# Reshaping a minibinder against the bacterial RNase P protein

Our target is the protein component of bacterial ribonuclease P, the enzyme that trims the 5′ ends of precursor tRNAs. The site is a stretch of β-sheet flanked by helices and loops, where hydrophobic side chains lie among lysines and arginines.

Here is the target: MKFETLKRKSDFSRVIKEGSCKRDKYLTLYIFKKAETFGLVRIGLGVSKKIGGAVLRNRIKRVLREALRKVEIKSYNNLDILILVKLDIVTASFLEIKNKLEYSLNSFLTGQL

And here is our starting binder, a helical protein of 70 residues: SPEVSAEAFDRFMEAAEENGMDSEDAYSFAEIIIEDNELFAMLMNDPEMLSDMIFILSDFDPDDFDKDDQ

The two are predicted to dock like this:
């Protein structure tokens, strides 16, 4: 899917406050649909410092962005999404990550419609 | 209230320091939290949400955008 980076710290707090939270072994997701009927998907990524240094964490962020680009969502929505990556992510395959993200996002969008 | 705001500030600063956030970043994030009494009450009653808040705020790198297609 097409998306931009969520950059503002106040937007992070809003997504956590007002969004839907889904937690699993690899990821915590917060998903917030903004009131506007049009707009962009914006995504913020956080990778646990327990995984390693900045180089490794940035590599993991890059893999997650590639997985997100392969996710197919049924409808265009004005979403803000936060993805918090847990230590166990190192045991997950690319396809497992992509399929979990796709399922979680489409389940959210279906429940909103 | 000022007393609720001061308590929120202190609790956030302690959690941020425990998670390795530098004081300048922690201070700027505390301003967001102490101005929103509803958010403060939610964080005080949900330790996992507070931990998530600290985690995303301490690990975010706005420059990640520079190399990726969007």
């Amino acid at each position: 899917m097409k998306f931009e980076t969520l950059k503002r710290k106040s937007d992070f707090s809003r997504v956590i406050k007002e969004g839907s939270c889904k937690r699993d072994k690899y990821l915590t997701l917060y998903i917030f649909k903004k009131a506007e009927t049009f707009g962009l998907v914006r995504i913020g990524l956080g990778v646990s410092k327990k995984i390693g240094g900045a180089v490794l964490r940035n590599r993991i962020k890059r893999v997650l962005r590639e997985a997100l680009r392969k996710v197919e969502i049924k409808s265009y929505n004005n979403l803000d999404i936060l993805i918090l990556v847990k230590l166990d992510i190192v045991t997950a395959s690319f396809l497992e990550i992509k399929n979990k993200l796709e399922y979680s996002l489409n389940s959210f969008l279906t429940g909103q419609l | 209230s000022p007393e609720v705001s001061a308590e929120a500030f202190d609790r956030f600063m302690e959690a941020a320091e425990e998670n390795g956030m530098d004081s300048e970043d922690a201070y700027s994030f505390a301003e967001i939290i102490i101005e929103d009494n509803e958010l403060f009450a939610m964080l005080m009653n949900d330790p996992e949400m507070l931990s998530d808040m600290i985690f995303i705020l301490s690990d975010f790198d706005p420059d990640d955008f520079d190399k990726d297609d969007q």

Every structure and binding effect we discuss is predicted by computer, and none is measured. Substitutions are always in the binder, and each mutant is built from and compared with the current lead, initially the starting design.

## 1. I56V

We begin in binder helix 4, where I56 rests against target L82 and L84. Shortening it to valine is predicted to strengthen binding, so this mutant becomes the current lead. The binder repositions, bringing V56 against target F12, I16 and L84. The smaller side chain may let the helix settle better into this hydrophobic patch.

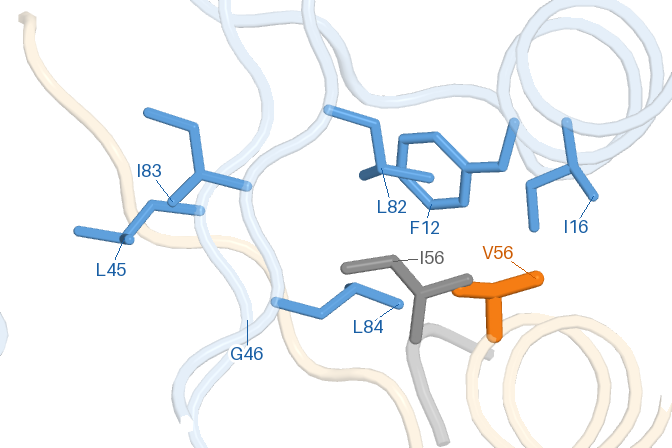
I56V beside target F12, I16, L82 and L84, with the old side chain gray, the new one orange and target residues blue. Throughout, dashed lines are the polar contacts of just the one model drawn; some don't hold up in repeat predictions, and the text doesn't count them.

## 2. D46R and D63Q

Binder D46 grazes target R23, while D63 lies against target L45 and K61 and forms a salt bridge with target R65. Replacing both is expected to hurt badly. The mutant cannot be placed reliably, so its contacts are unknown. Losing acids and adding arginine plausibly suits this basic surface poorly.

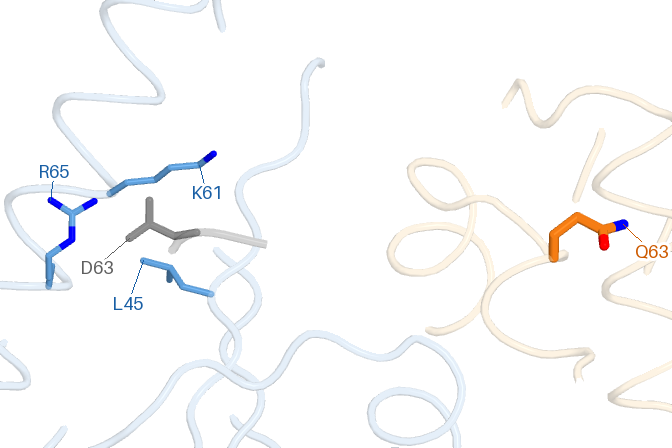
D63Q, overlaid on the earlier pose, near target L45, K61 and R65.

## 3. M53T and D64P

Binder M53 touches target S13 and I16, and D64 pairs with target K7. The mutant is predicted to weaken binding. T53 keeps only target I16, while P64 meets target T5 and L45. Binder D63 also loses its salt bridge, perhaps because proline disturbs helix 5.

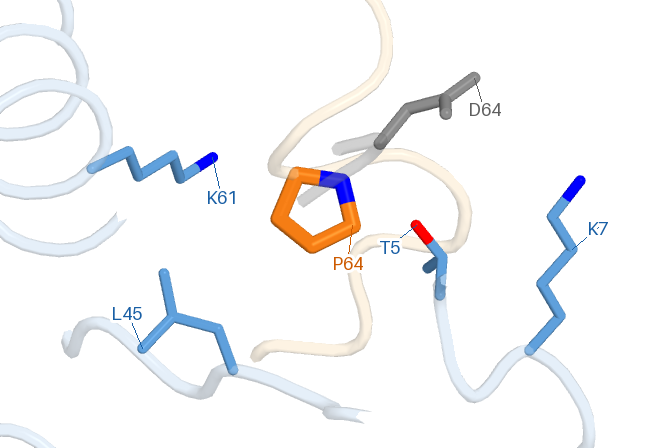
D64P near target T5, K7, L45 and K61.

## 4. F55E, L57G and D64E

Binder F55 covers target G46, S48 and L84, L57 makes a backbone hydrogen bond to target K9, and D64 pairs with target K7. These substitutions are predicted to destabilize the complex. The binder moves, E55 hydrogen-bonds to target S48, and G57 and E64 find no lasting partner. Uncovering target L84 is one likely cost, and glycine may loosen the helix.

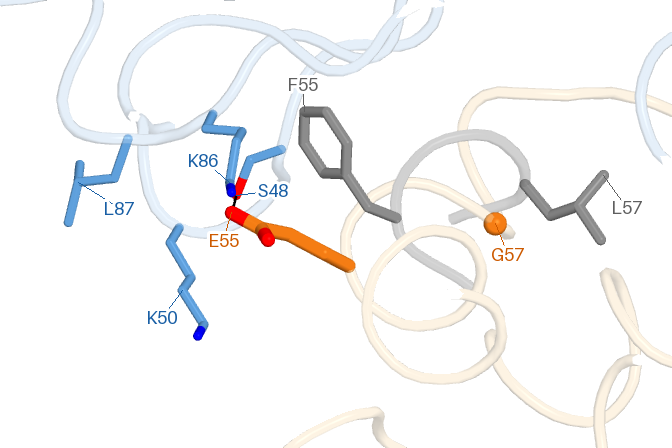
F55E and L57G near target S48, K50, K86 and L87, with the old binder overlaid on the new pose.

## 5. L39F, F55M and D59Q

Binder L39 touches target K17, F55 covers target G46, S48 and L84, and D59 currently has no steady partner. The combination is predicted to be beneficial and becomes the current lead. In an adjusted pose, F39 adds target I16, M55 adds target V47, and Q59 hydrogen-bonds to target K61 and the V47 backbone. Flexible methionine may follow the strand well, and glutamine can both donate and accept hydrogen bonds, but we cannot divide the credit.

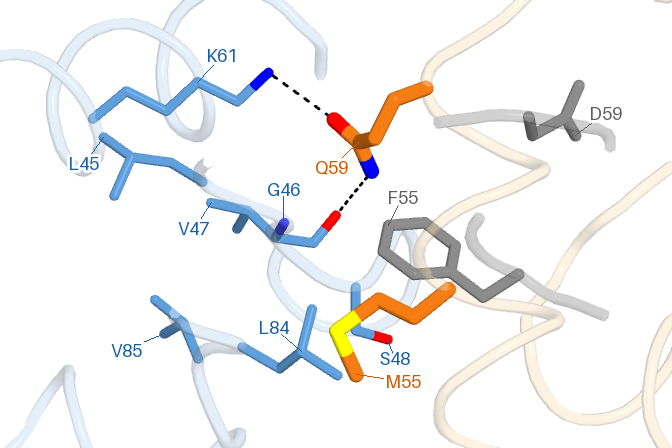
F55M and D59Q along target G46, V47, S48, K61 and L84.

## 6. D36N, E48D and M55L

Binder D36 and E48 form salt bridges with target K17 and R23, respectively, and M55 spans target G46 to S48 and L84. This mutant is expected to hurt. Both bridges disappear, and L55 keeps only target S48 and L84. Lost charge at 36 and shorter reach at 48 and 55 could each contribute.

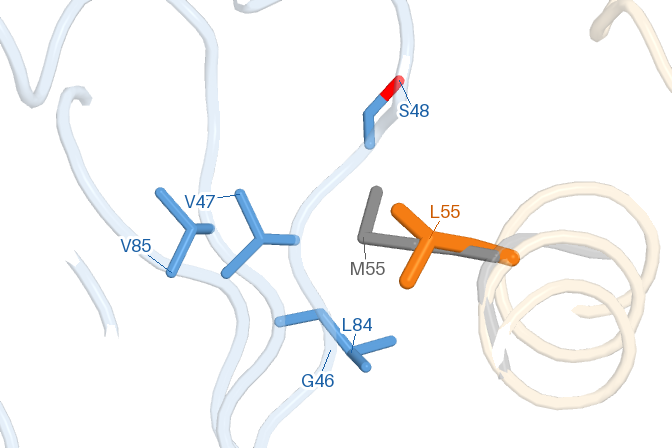
M55L beside target G46, V47, S48 and L84.

## 7. D66N

Binder D66 only brushes target K9. Removing its charge is predicted to be neutral, and we keep the current lead. N66 has no persistent contact, suggesting the acid contributes little at this stage.

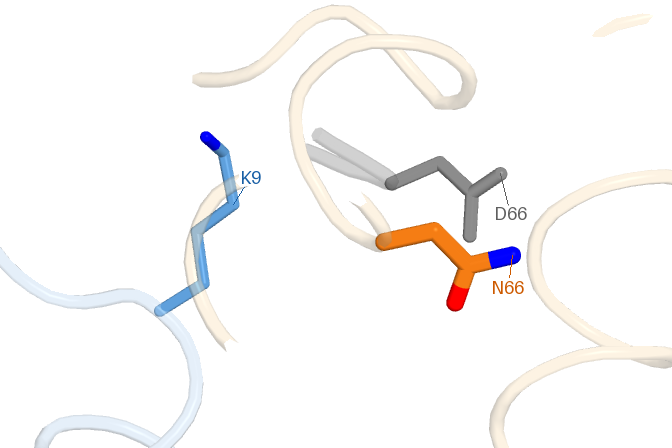
D66N near target K9.

## 8. D52Q, M55F and D68E

Binder D52 forms a salt bridge with target R23, hydrogen-bonds to target Y30 and touches target L84. M55 lies along the strand, and D68 touches target K9. Binding is predicted to weaken sharply. In a displaced pose, Q52 keeps the hydrogen bond but loses the bridge, F55 scarcely reaches target L84, and E68 disengages. Since phenylalanine at 55 served in earlier leads, the missing charge at 52 is a reasonable suspect.

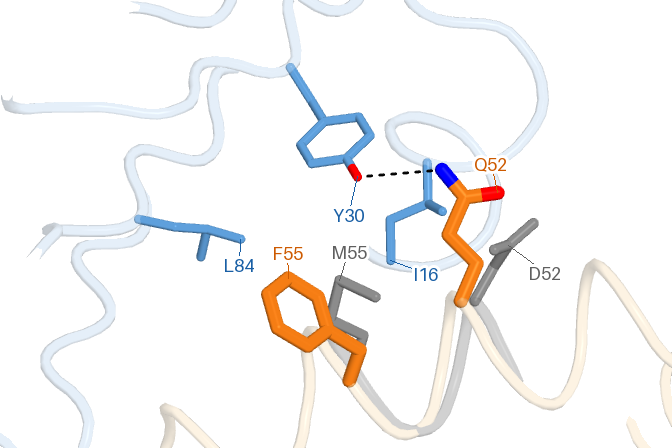
D52Q and M55F near target I16, Y30 and L84, with the old binder overlaid on the new pose.

## 9. D10N and M49K

Binder D10 has no steady target contact, and M49 leans on target I16. Together the substitutions are predicted to stabilize the complex, giving us a new current lead. N10 stays off the interface, while K49 keeps the I16 contact and hydrogen-bonds to that target residue's backbone. Lysine offers a long nonpolar stem with a donor at its tip, which may outweigh the loss of binder D36's salt bridge.

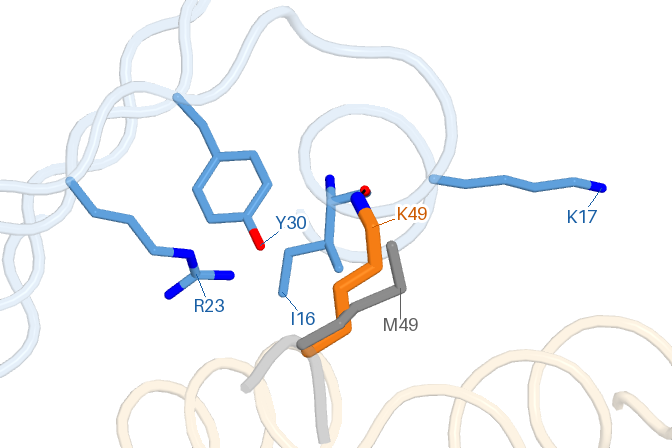
M49K among target I16, K17, R23 and Y30.

## 10. E38D, K49V and S58D

Binder E38 skims target K17, K49 holds target I16, and S58 is only marginally near target residues 47 to 49. The predicted effect is deleterious. D58 gains a salt bridge with the target's K49, but D38 disengages, V49 cannot make the side-chain hydrogen bond, and binder Q59 releases the target V47 backbone. New charge pairing apparently fails to repay those losses.

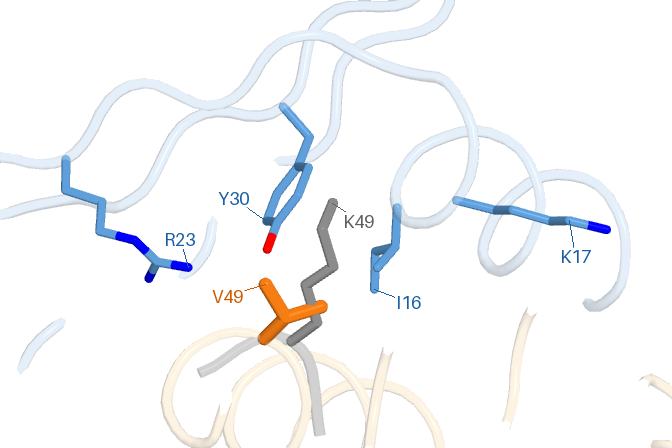
K49V near target I16, K17, R23 and Y30.

## 11. F39H, K49L and D52M

Binder F39 now touches target S13, K49 bonds to the target I16 backbone, and D52 engages target R23 and Y30. This trio is predicted to destabilize the complex severely. The binder reorients and H39 hydrogen-bonds to target S13, while L49 and M52 both lie against target I16. Nonpolar contact seems a poor replacement for the polar bonds at 49 and 52.

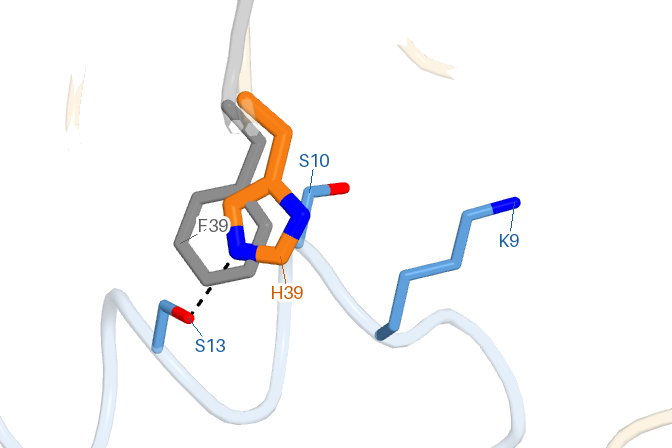
F39H near target K9, S10 and S13, with the old binder overlaid on the new pose.

## 12. E18D, K49N and D69E

Binder E18 makes a backbone hydrogen bond to target K50, K49 holds target I16, and D69 grazes target R8. We get a large predicted weakening of binding. D18 keeps its bond, E69 stays peripheral, and N49 abandons target I16 to hydrogen-bond with target R23 and Y30. It might compete there with binder D52, though the contacts do not clearly explain so large a drop.

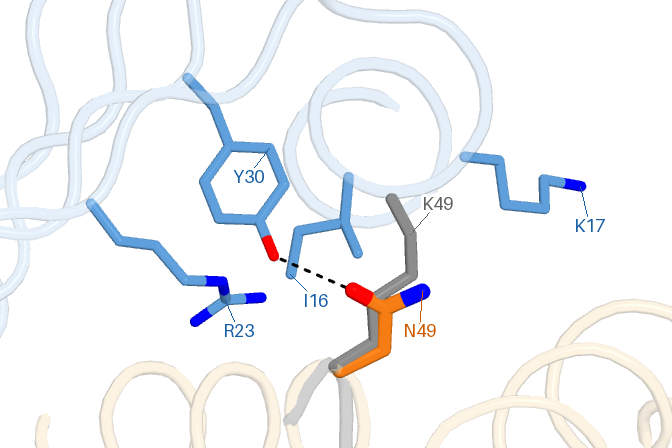
K49N among target I16, K17, R23 and Y30.

## 13. E38Y and F39L

In helix 3, binder E38 skims target K17 and F39 touches target S13. Changing the pair is expected to hurt. Both new side chains lie against target K17, and binder K49 loses its packing with target I16. Rearranging bulk here may unsettle that neighboring contact.

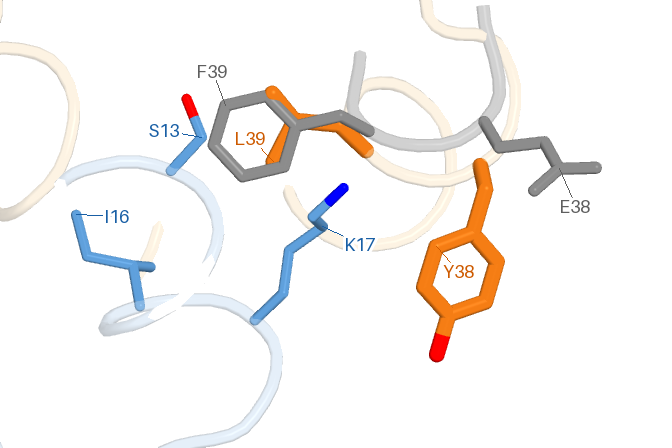
E38Y and F39L beside target S13, I16 and K17.

## 14. D69S and Q70R

At the binder's C-terminus, D69 and Q70 both just reach target R8. Predicted binding is essentially unchanged, so the current lead stays. S69 remains marginal and R70 finds no regular partner, consistent with a loosely engaged tail.

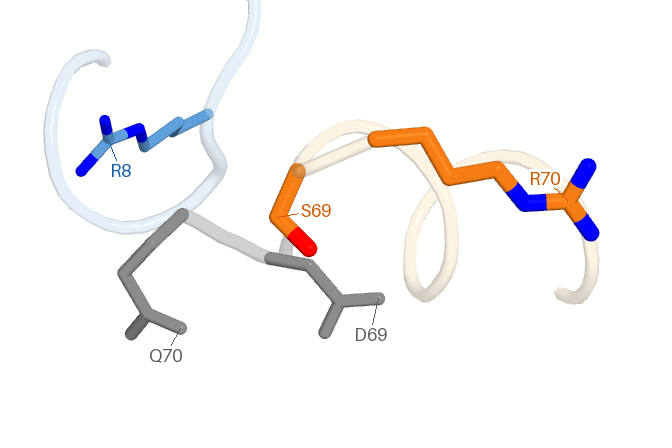
D69S and Q70R near target R8, with the old binder overlaid on the new pose.

## 15. E18Y, E48D and F65M

Binder E18 has its backbone bond to target K50, E48 pairs with target R23, and F65 rests against target K9. The mutant is predicted to be deleterious. Y18 loses its bond, M65 disengages, and binder N19 releases target S48. D48 again touches target R23 without a salt bridge, suggesting aspartate is too short.

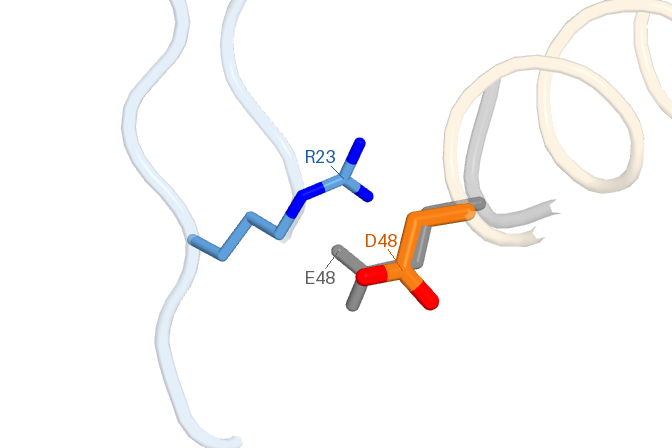
E48D beside target R23.

## 16. A8G, A30L and D64E

None of binder A8, A30 or D64 now has a steady target contact. These substitutions are predicted to strengthen binding, and all enter the current lead. The new residues have no steady partners either, so contacts do not explain the gain. An effect on the binder's own fold is possible.

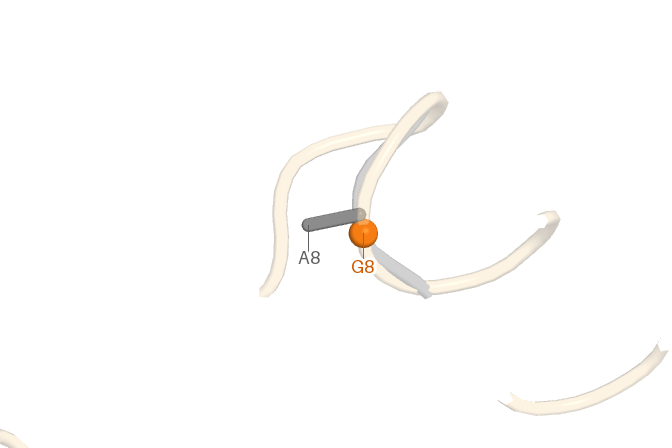
A8G, with no target residue close enough to be drawn.

## 17. K49Q

Binder K49 both touches target I16 and hydrogen-bonds to its backbone. Glutamine here is predicted to weaken binding. Q49 keeps the packing but loses the bond, and binder D69 loses a salt bridge with target K9. This single substitution supports the idea that lysine's reach to the backbone matters.

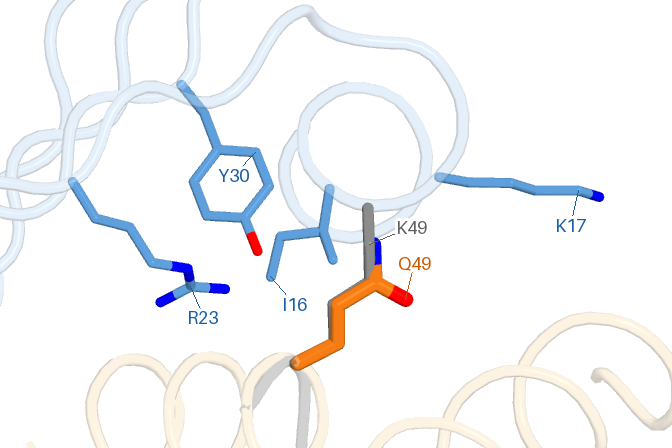
K49Q near target I16, K17, R23 and Y30.

## 18. E18L

Binder E18 makes its backbone hydrogen bond to target K50. Leucine is expected to neither help nor hurt, and we do not carry it forward. The bond survives, probably because it does not require the acidic side chain.

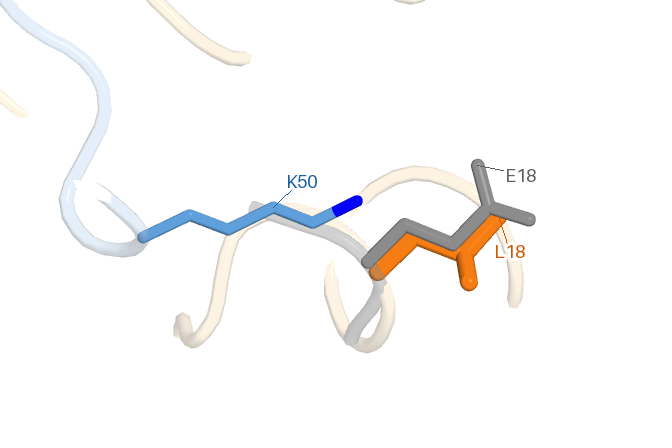
E18L beside target K50.

## 19. D52Y and M55I

Binder D52 engages target R23, Y30 and L84, while M55 spans target G46 to S48 and L84. The pair is predicted to be strongly deleterious. Y52 hydrogen-bonds to target T28 but cannot replace the salt bridge, I55 loses target L84, and binder Q59 lets go of the target V47 backbone. Lost charge and altered packing probably both matter.

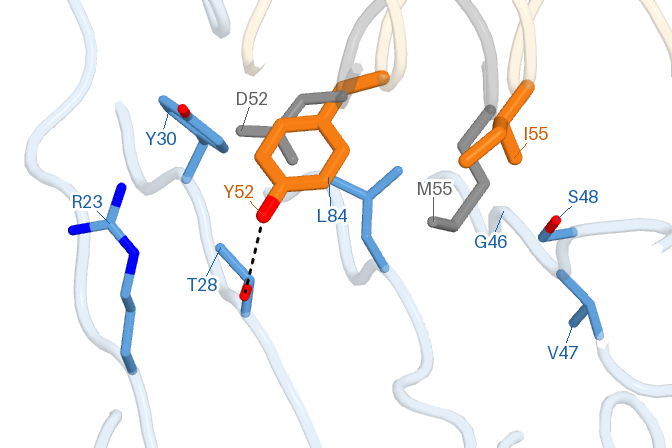
D52Y and M55I among target R23, T28, Y30, G46, V47, S48 and L84.

## What this target asks of a binder

Our best design is mutant 16, carrying A8G, D10N, A30L, L39F, M49K, F55M, I56V, D59Q and D64E. It is predicted to bind far more strongly than the start, with a confidently modelled interface.

Here is its sequence: SPEVSAEGFNRFMEAAEENGMDSEDAYSFLEIIIEDNEFFAMLMNDPEKLSDMIMVLSQFDPDEFDKDDQ

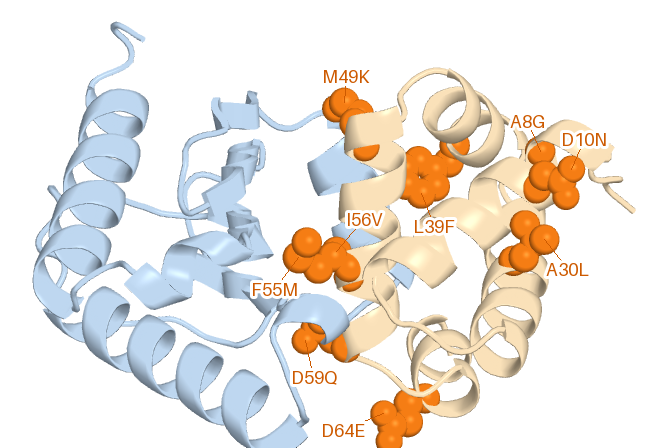
The final complex, with the target pale blue, the binder pale orange and side chains that differ from the start as orange spheres.

The predictions favor an interface built around binder helix 4. Its hydrophobic center has a compact valine at 56 against target F12 and L82, and a flexible methionine at 55 across target G46 to S48 and L84. Binder M53 and F39 cover target I16, while F60 meets target F12.

Around that center, they favor polar side chains of the appropriate length: aspartate at 52 for target R23 and Y30, glutamate at 48 for target R23, lysine at 49 for the target I16 backbone, and glutamine at 59 for target K61 and the V47 backbone. At the edge, binder E18 and N19 hold target K50 and S48, and the tail meets target K9. Positions 18, 66, 69 and 70 tolerate some change.

Above all, the predictions argue against removing the acid at 52, since every mutant that does so fares far worse, although always alongside other substitutions. They also disfavor shortening 48 or 49, placing charged or branched side chains at 55, and giving up established hydrogen bonds for new contacts elsewhere.